# Designing a minibinder against a Pseudomonas VOC family protein

The target was a VOC family protein from Pseudomonas.

Target sequence: MHLDHANIVTPDLDRTVRFFTDVLGFTTGPRPDFRVPGYWLYSAGRPVIHLTQATLTLPAGKMSPRIDHIAVRVADLDEWTALLGRLKSHNIEYQLNARNDGNDTQLWVALAAGVTIEIIVANETL

Starting binder sequence: GLSPEVRKALEDLRDFLRAVIKQGPSSATLGDMADYYFPYRRAVRSAKEEEKEELLEVLAEYFSIFVSGDEDKIKRERIEKLLRRVERLLQ

A model of the two together, with the target as the first chain:
């Protein structure tokens, strides 16, 4: 397994993207239309940082996560199958999204409020 | 009646759906969706059997809305319908 990306929700999109591009040397590139302002930031040809403009105001006492989630990629079917087994054996609550309208199958784990882990595998691998 | 855990989860879901309607259907991120999804799912799984069917339908529609590729207008309409259903359950 390896880290695929991190999603950052920022109230100041312009300043955030300029930090990544001008200070850290990332590049912007192709991004799906999520219908909210944002950027995908590329390193070594891969979109490893996903920026989204913070637009949601929650009820008092609640806050949207700023590190919205990280995503981990699983490389093959044996690794994926073993992971599902470990999730079950450790009683880890997860939600599978196995829809075939994209390149990846994903599952989500909520470890705590504001701590969401996405785990992805390419559909061609399954 | 609804157990305190189920009522709390439905109230949180109601308030979240209202916020999403107000701010726009694309304003919610994966982390936002998950923060309201998993607590509601846990509450539903602990609910009395006679209450579970409709609570599970709400859970499934919530998930379906937020993972869909629907246009914002369609997604808003589905969220508004779901909100009315949640509000009815809280009456």

All structures and effects described here were predicted by computation at the binding interface, not measured.

## Helix 2 and its surroundings

The first design put histidine in place of the binder's Glu51, which was predicted to be neutral for binding. Neither side chain at this helix 3 position made steady contact with the target, and the starting sequence remained the working design.

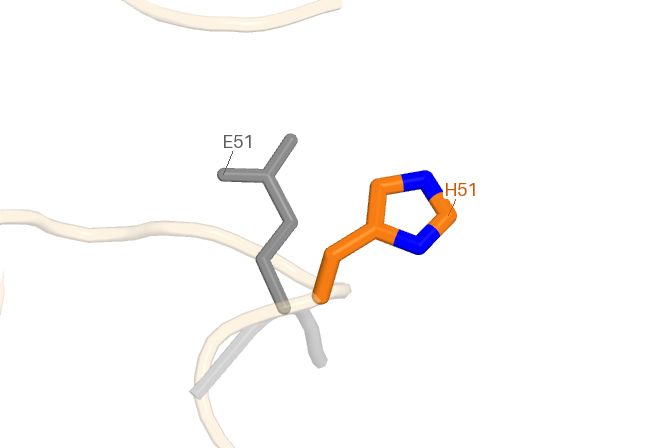
Histidine (orange) in place of Glu51 (gray), with no target residue (blue in the close-ups) near enough to draw. These views use one predicted model apiece and draw its polar contacts as dashes; the text follows the consensus of the predictions, so the two can differ.

With tyrosine in place of Phe38, isoleucine in place of Arg41 and tyrosine in place of Glu71, predicted affinity decreased. On helix 2, Phe38 had rested against target residues including Trp108 and Ala110, while Arg41 had formed a salt bridge to target Glu93 and hydrogen bonds to target Tyr94 and Gln95. Glu71, in a loop, had paired with target Arg35. The variant could not be placed reliably, so no single loss could be blamed.

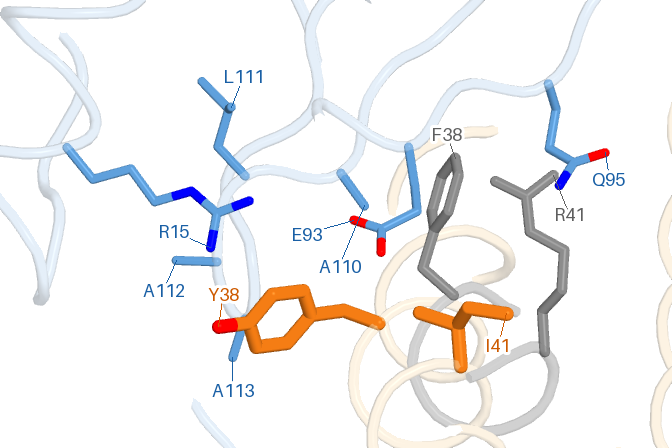
Tyrosine at 38 and isoleucine at 41, with target Glu93, Gln95 and Ala110.

Valine in place of Ala34 moved modelled binding upward. Alanine, on helix 2, had only grazed target Thr116, whereas valine packed against target Trp108, Ala110 and Thr116. Its two extra methyl groups probably filled a small gap. This became the working design.

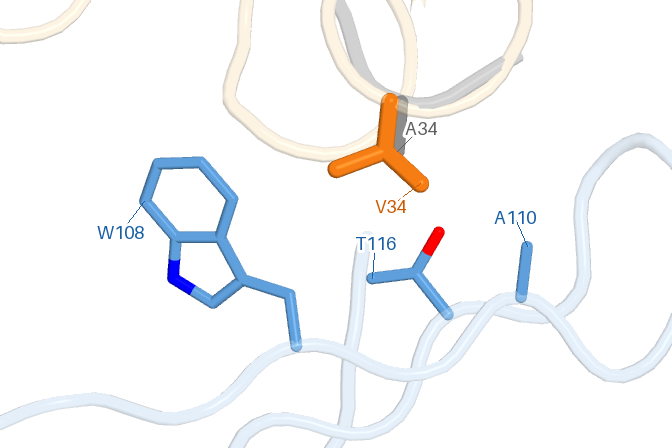
Valine in place of Ala34, with target Trp108, Ala110 and Thr116.

Given glutamine in place of Ser26 and alanine in place of Pro39, the complex was expected to be far less stable. No dependable binding arrangement emerged. Ser26, in a loop, had only brushed target residues 34 to 36, and Pro39, in helix 2, had no steady target contact, so the contacts did not explain the result.

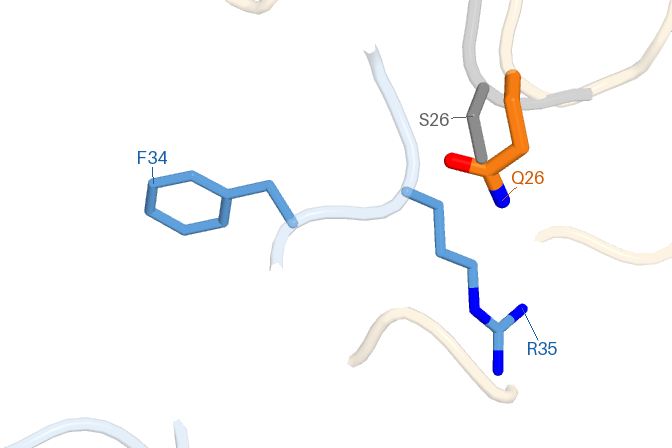
Glutamine in place of Ser26, with target Phe34 and Arg35.

With tyrosine in place of Phe16, aspartate in place of Ser27 and tyrosine in place of Phe38, the binder likely ranked far below the working design. Phe16, on helix 1, had touched target Leu58, and Ser27 had lain against target Thr55 and Leu56. Two hydroxyls and a charge may have been costly to bury, but the variant's position was too uncertain to tell.

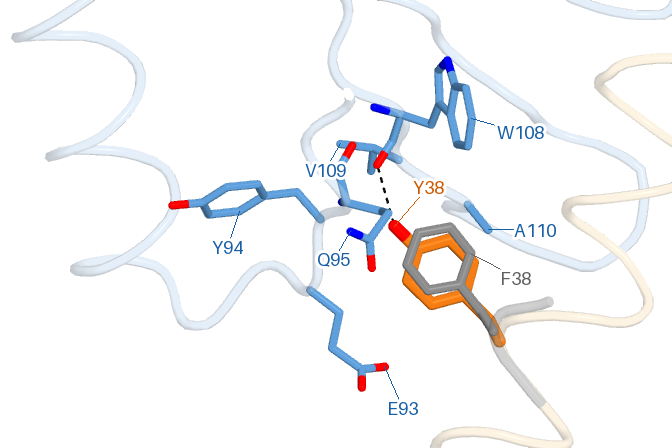
Tyrosine in place of Phe38, with target Glu93, Gln95, Trp108 and Ala110.

## The target's loops and the binder's periphery

Methionine in place of Asp32, leucine in place of Asp35 and threonine in place of Val67 were together predicted to benefit binding. On helix 2, Met32 gave up a hydrogen bond to target Ser64 but packed against target Leu56 and Leu58. Leu35 gave up one to the backbone of target Gly114 and added contacts with target Met63 and Pro65. Thr67 kept valine's contacts with target Asn97 and Trp108, and the binder's Asp15 gained a salt bridge to target Lys62.

The largely nonpolar loop surface plausibly suited hydrophobic side chains better than carboxylates, although no substitution was tested alone. All three entered the working design.

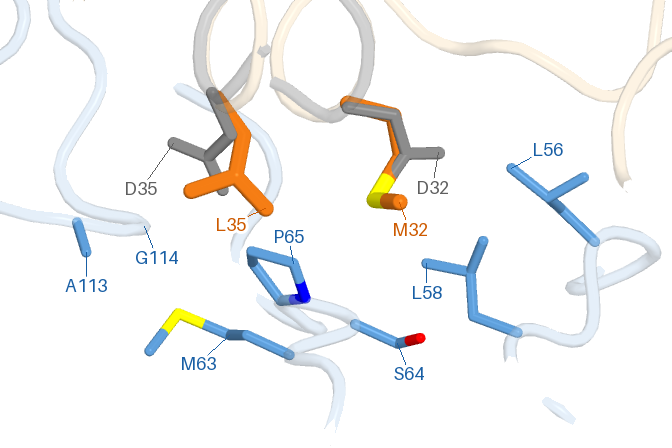
Methionine at 32 and leucine at 35, with target Leu56, Leu58, Met63 and Pro65.

With serine in place of Gln91, predicted affinity was maintained. This terminal position had no steady target contact before or after, and the working design kept glutamine.

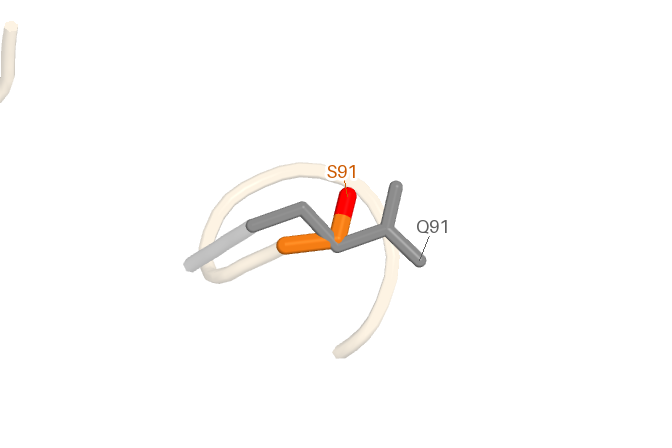
Serine in place of Gln91, with no target residue near enough to draw.

Tryptophan in place of Ser26, valine in place of Phe38 and tryptophan in place of Ser68 moved modelled binding downward. Trp26 touched target Arg35 as serine had, and Trp68 hardly reached the target. Val38 contacted target Ala112 and Ala113 instead of the broad patch under phenylalanine, and the binder's Asp12 and Asp15 lost their salt bridges to target Lys62. Removing the ring may have let the binder shift.

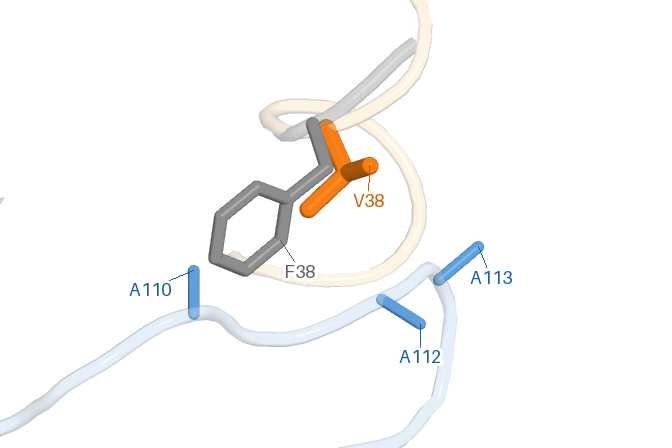
Valine in place of Phe38, with the old binder laid onto the new pose beside target Ala110, Ala112 and Ala113.

## Packing near target Trp108 and Leu56

With isoleucine in place of Leu30, the complex was expected to be less stable. Leucine, on helix 2, had packed against target His69, Trp108 and Glu118. Isoleucine lost the last of these, and the binder's Asp15 lost its salt bridge. Because the two side chains are isomers, the position of the branch probably mattered.

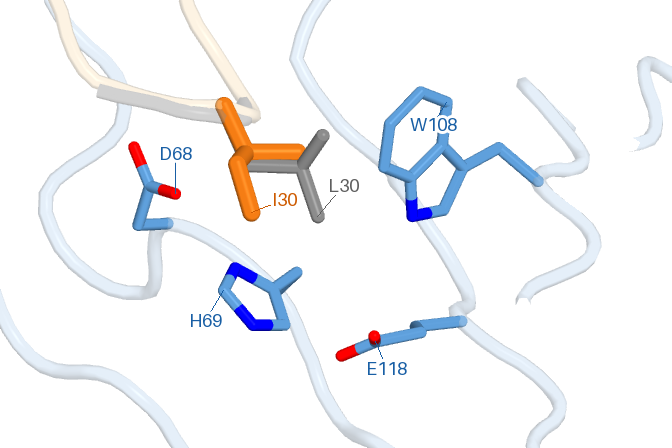
Isoleucine in place of Leu30, with target His69, Trp108 and Glu118.

Carrying valine in place of Phe16, the binder likely ranked far below the working design. The ring had rested on target Leu56, while valine only skimmed target Leu58. The binder's Thr29 and Leu30 also lost packing contacts, suggesting that the large side chain helped seat the neighbouring helix.

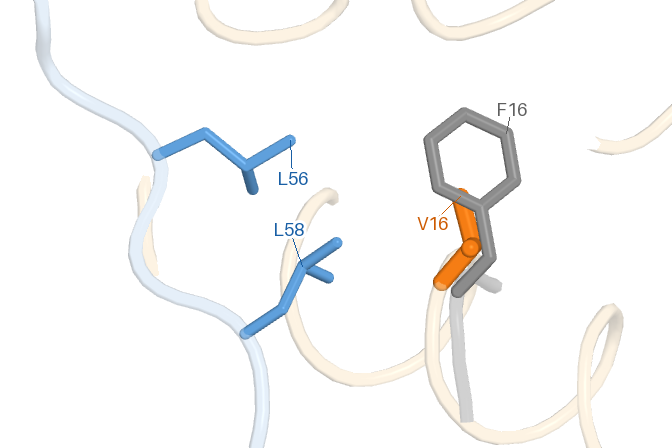
Valine in place of Phe16, with target Leu56 and Leu58.

Lysine in place of Val34 was predicted to be highly detrimental, and no reliable complex was obtained. Valine had fitted against target Trp108 and Thr116, a space that probably could not accept a long, charged side chain.

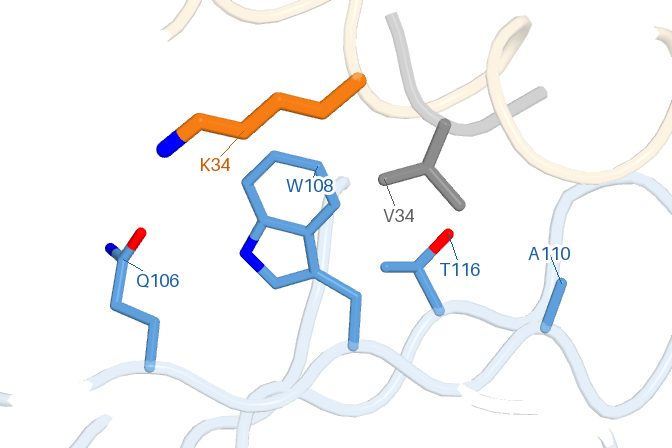
Lysine in place of Val34, laid onto the earlier pose, with target Trp108, Ala110 and Thr116.

With histidine in place of Leu30, leucine in place of Val34 and tyrosine in place of Arg41, predicted affinity fell sharply. His30 and Leu34 each retained only target Trp108. Tyr41 touched target Glu93 but lacked arginine's salt bridge and hydrogen bonds. Any of these losses could have contributed.

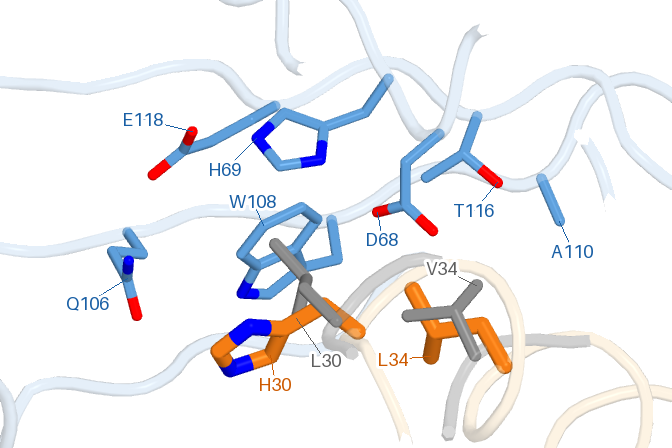
Histidine at 30 and leucine at 34, with target His69, Trp108, Thr116 and Glu118.

Glutamine in place of Ser26 and leucine in place of Phe63 moved modelled binding upward. Gln26 lay against target Arg35, as serine had. Leu63, on helix 3, kept target Gln95 and Trp108 but no longer reached target Asn97, so the contacts offered no clear reason for the gain. Both substitutions joined the working design. Glutamine was evidently acceptable here, which cast suspicion on alanine in place of Pro39 in the earlier pair, though the backgrounds differed.

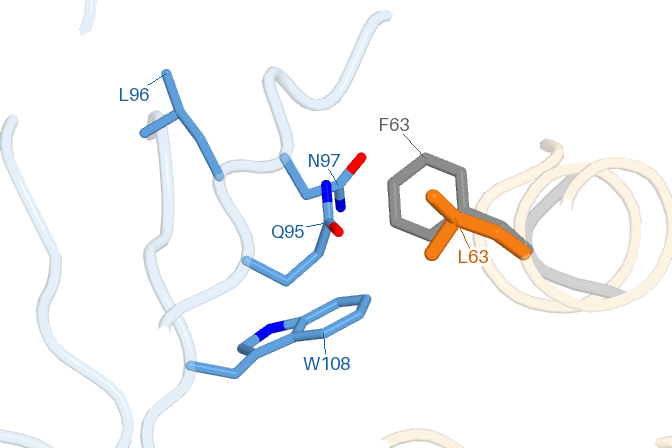
Leucine in place of Phe63, with target Gln95, Asn97 and Trp108.

## Helices 1 and 2 along the target's Leu58 loop

Given glycine in place of Met32 and arginine in place of Phe38, the complex was expected to be much less stable. Glycine lost the packing against target Leu56 and Leu58, and it also tends to destabilize helices. Arg38 hydrogen-bonded to the backbone of target Leu111 but left most of phenylalanine's partners, including target Trp108. One new hydrogen bond apparently could not repay two losses of hydrophobic packing.

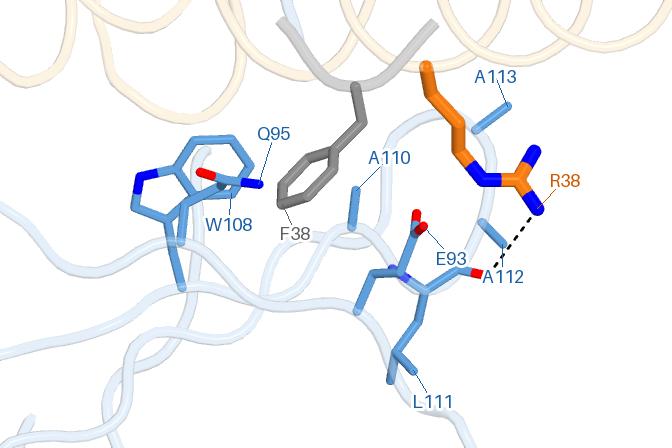
Arginine in place of Phe38, with target Gln95, Trp108, Ala110 and Leu111.

With glutamate in place of Asp15, the binder likely ranked far below the working design. This helix 1 position still touched target Pro59 but lost its salt bridge to target Lys62, and the binder's Phe16 and Ala19 came away from target Leu56. Despite the conserved charge, the longer side chain may have altered how the helix met the loop.

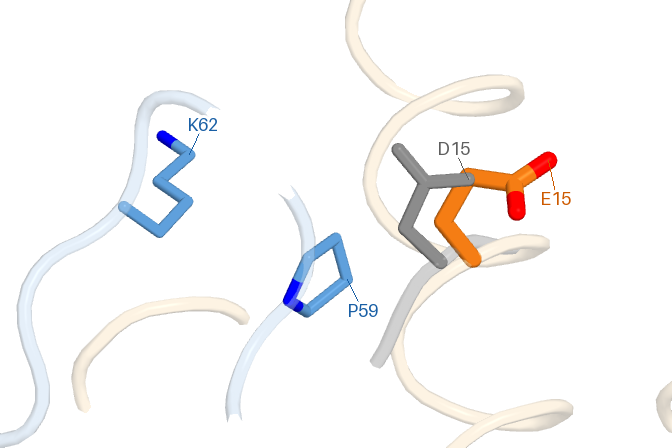
Glutamate in place of Asp15, with target Pro59 and Lys62.

Aspartate in place of Tyr36 and phenylalanine in place of Tyr37 were predicted to harm binding greatly. Tyr36 had packed against target Leu58, and Tyr37 had hydrogen-bonded to target Gln95. Placing a charge beside leucine or removing the hydroxyl could each have been costly, but the variant had no trustworthy placement to inspect.

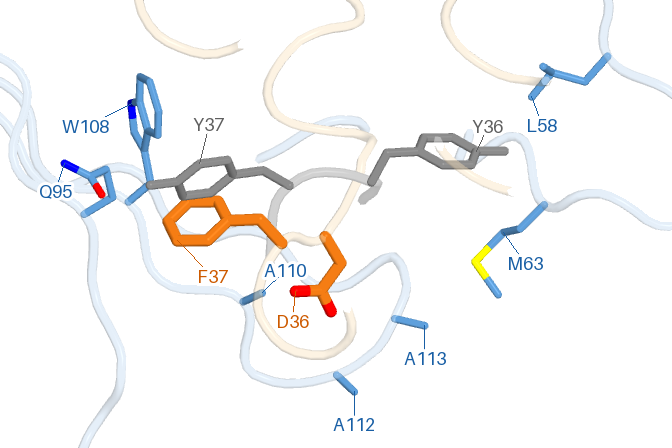
Aspartate at 36 and phenylalanine at 37, laid onto the earlier pose, with target Leu58, Met63 and Gln95.

With leucine in place of Asp15, predicted affinity was maintained, and the working design kept aspartate. Leucine packed against target Leu58, Pro59 and Lys62, perhaps compensating for the missing salt bridge. Loss of that bridge alone therefore seemed insufficient to explain the glutamate result.

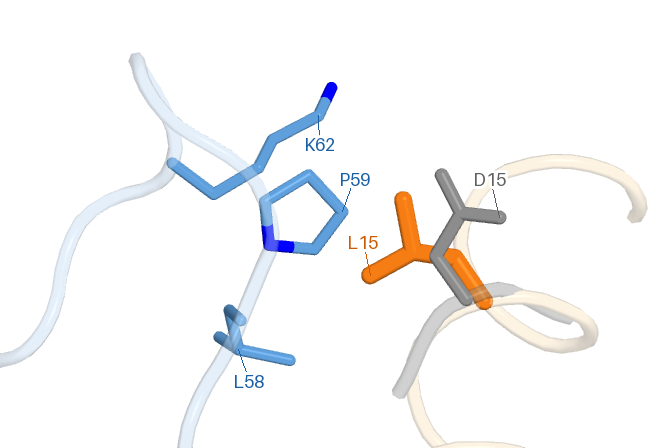
Leucine in place of Asp15, with target Leu58, Pro59 and Lys62.

## The whole interface

The best design carried Gln26, Met32, Val34, Leu35, Leu63 and Thr67. It had a confidently modelled interface and was predicted to bind far better than the starting sequence.

Final binder sequence: GLSPEVRKALEDLRDFLRAVIKQGPQSATLGMMVLYYFPYRRAVRSAKEEEKEELLEVLAEYLSIFTSGDEDKIKRERIEKLLRRVERLLQ

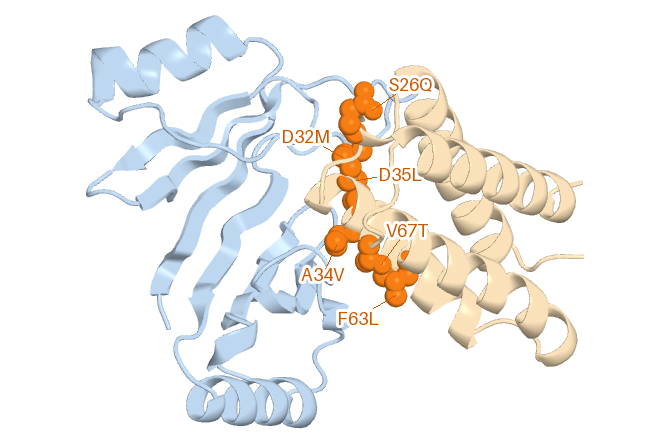
The final complex, with the target pale blue, the binder pale orange and the substituted side chains as orange spheres.

The predictions favored well-fitted hydrophobic side chains around target Trp108: leucine at binder position 30, valine at 34 and phenylalanine at 38. Every design that replaced Phe38 fared worse, although each carried other substitutions. Against the target's loop from Leu56 to Pro65, they favored the large ring of Phe16 and, as part of a combined change, nonpolar residues at binder positions 32 and 35.

The favored designs also retained polar contacts, from binder Arg41, Arg42 and Arg45 to target Glu93, from binder Tyr37 to target Gln95, and from binder Thr29 and the Gly31 backbone to target Asp68, though none was tested in isolation. Binder position 15 accepted aspartate or leucine, and the substitutions at 51 and 91 made little difference. The clearest changes to avoid were lysine in place of Val34, valine in place of Phe16, and two that looked conservative: isoleucine in place of Leu30 and glutamate in place of Asp15.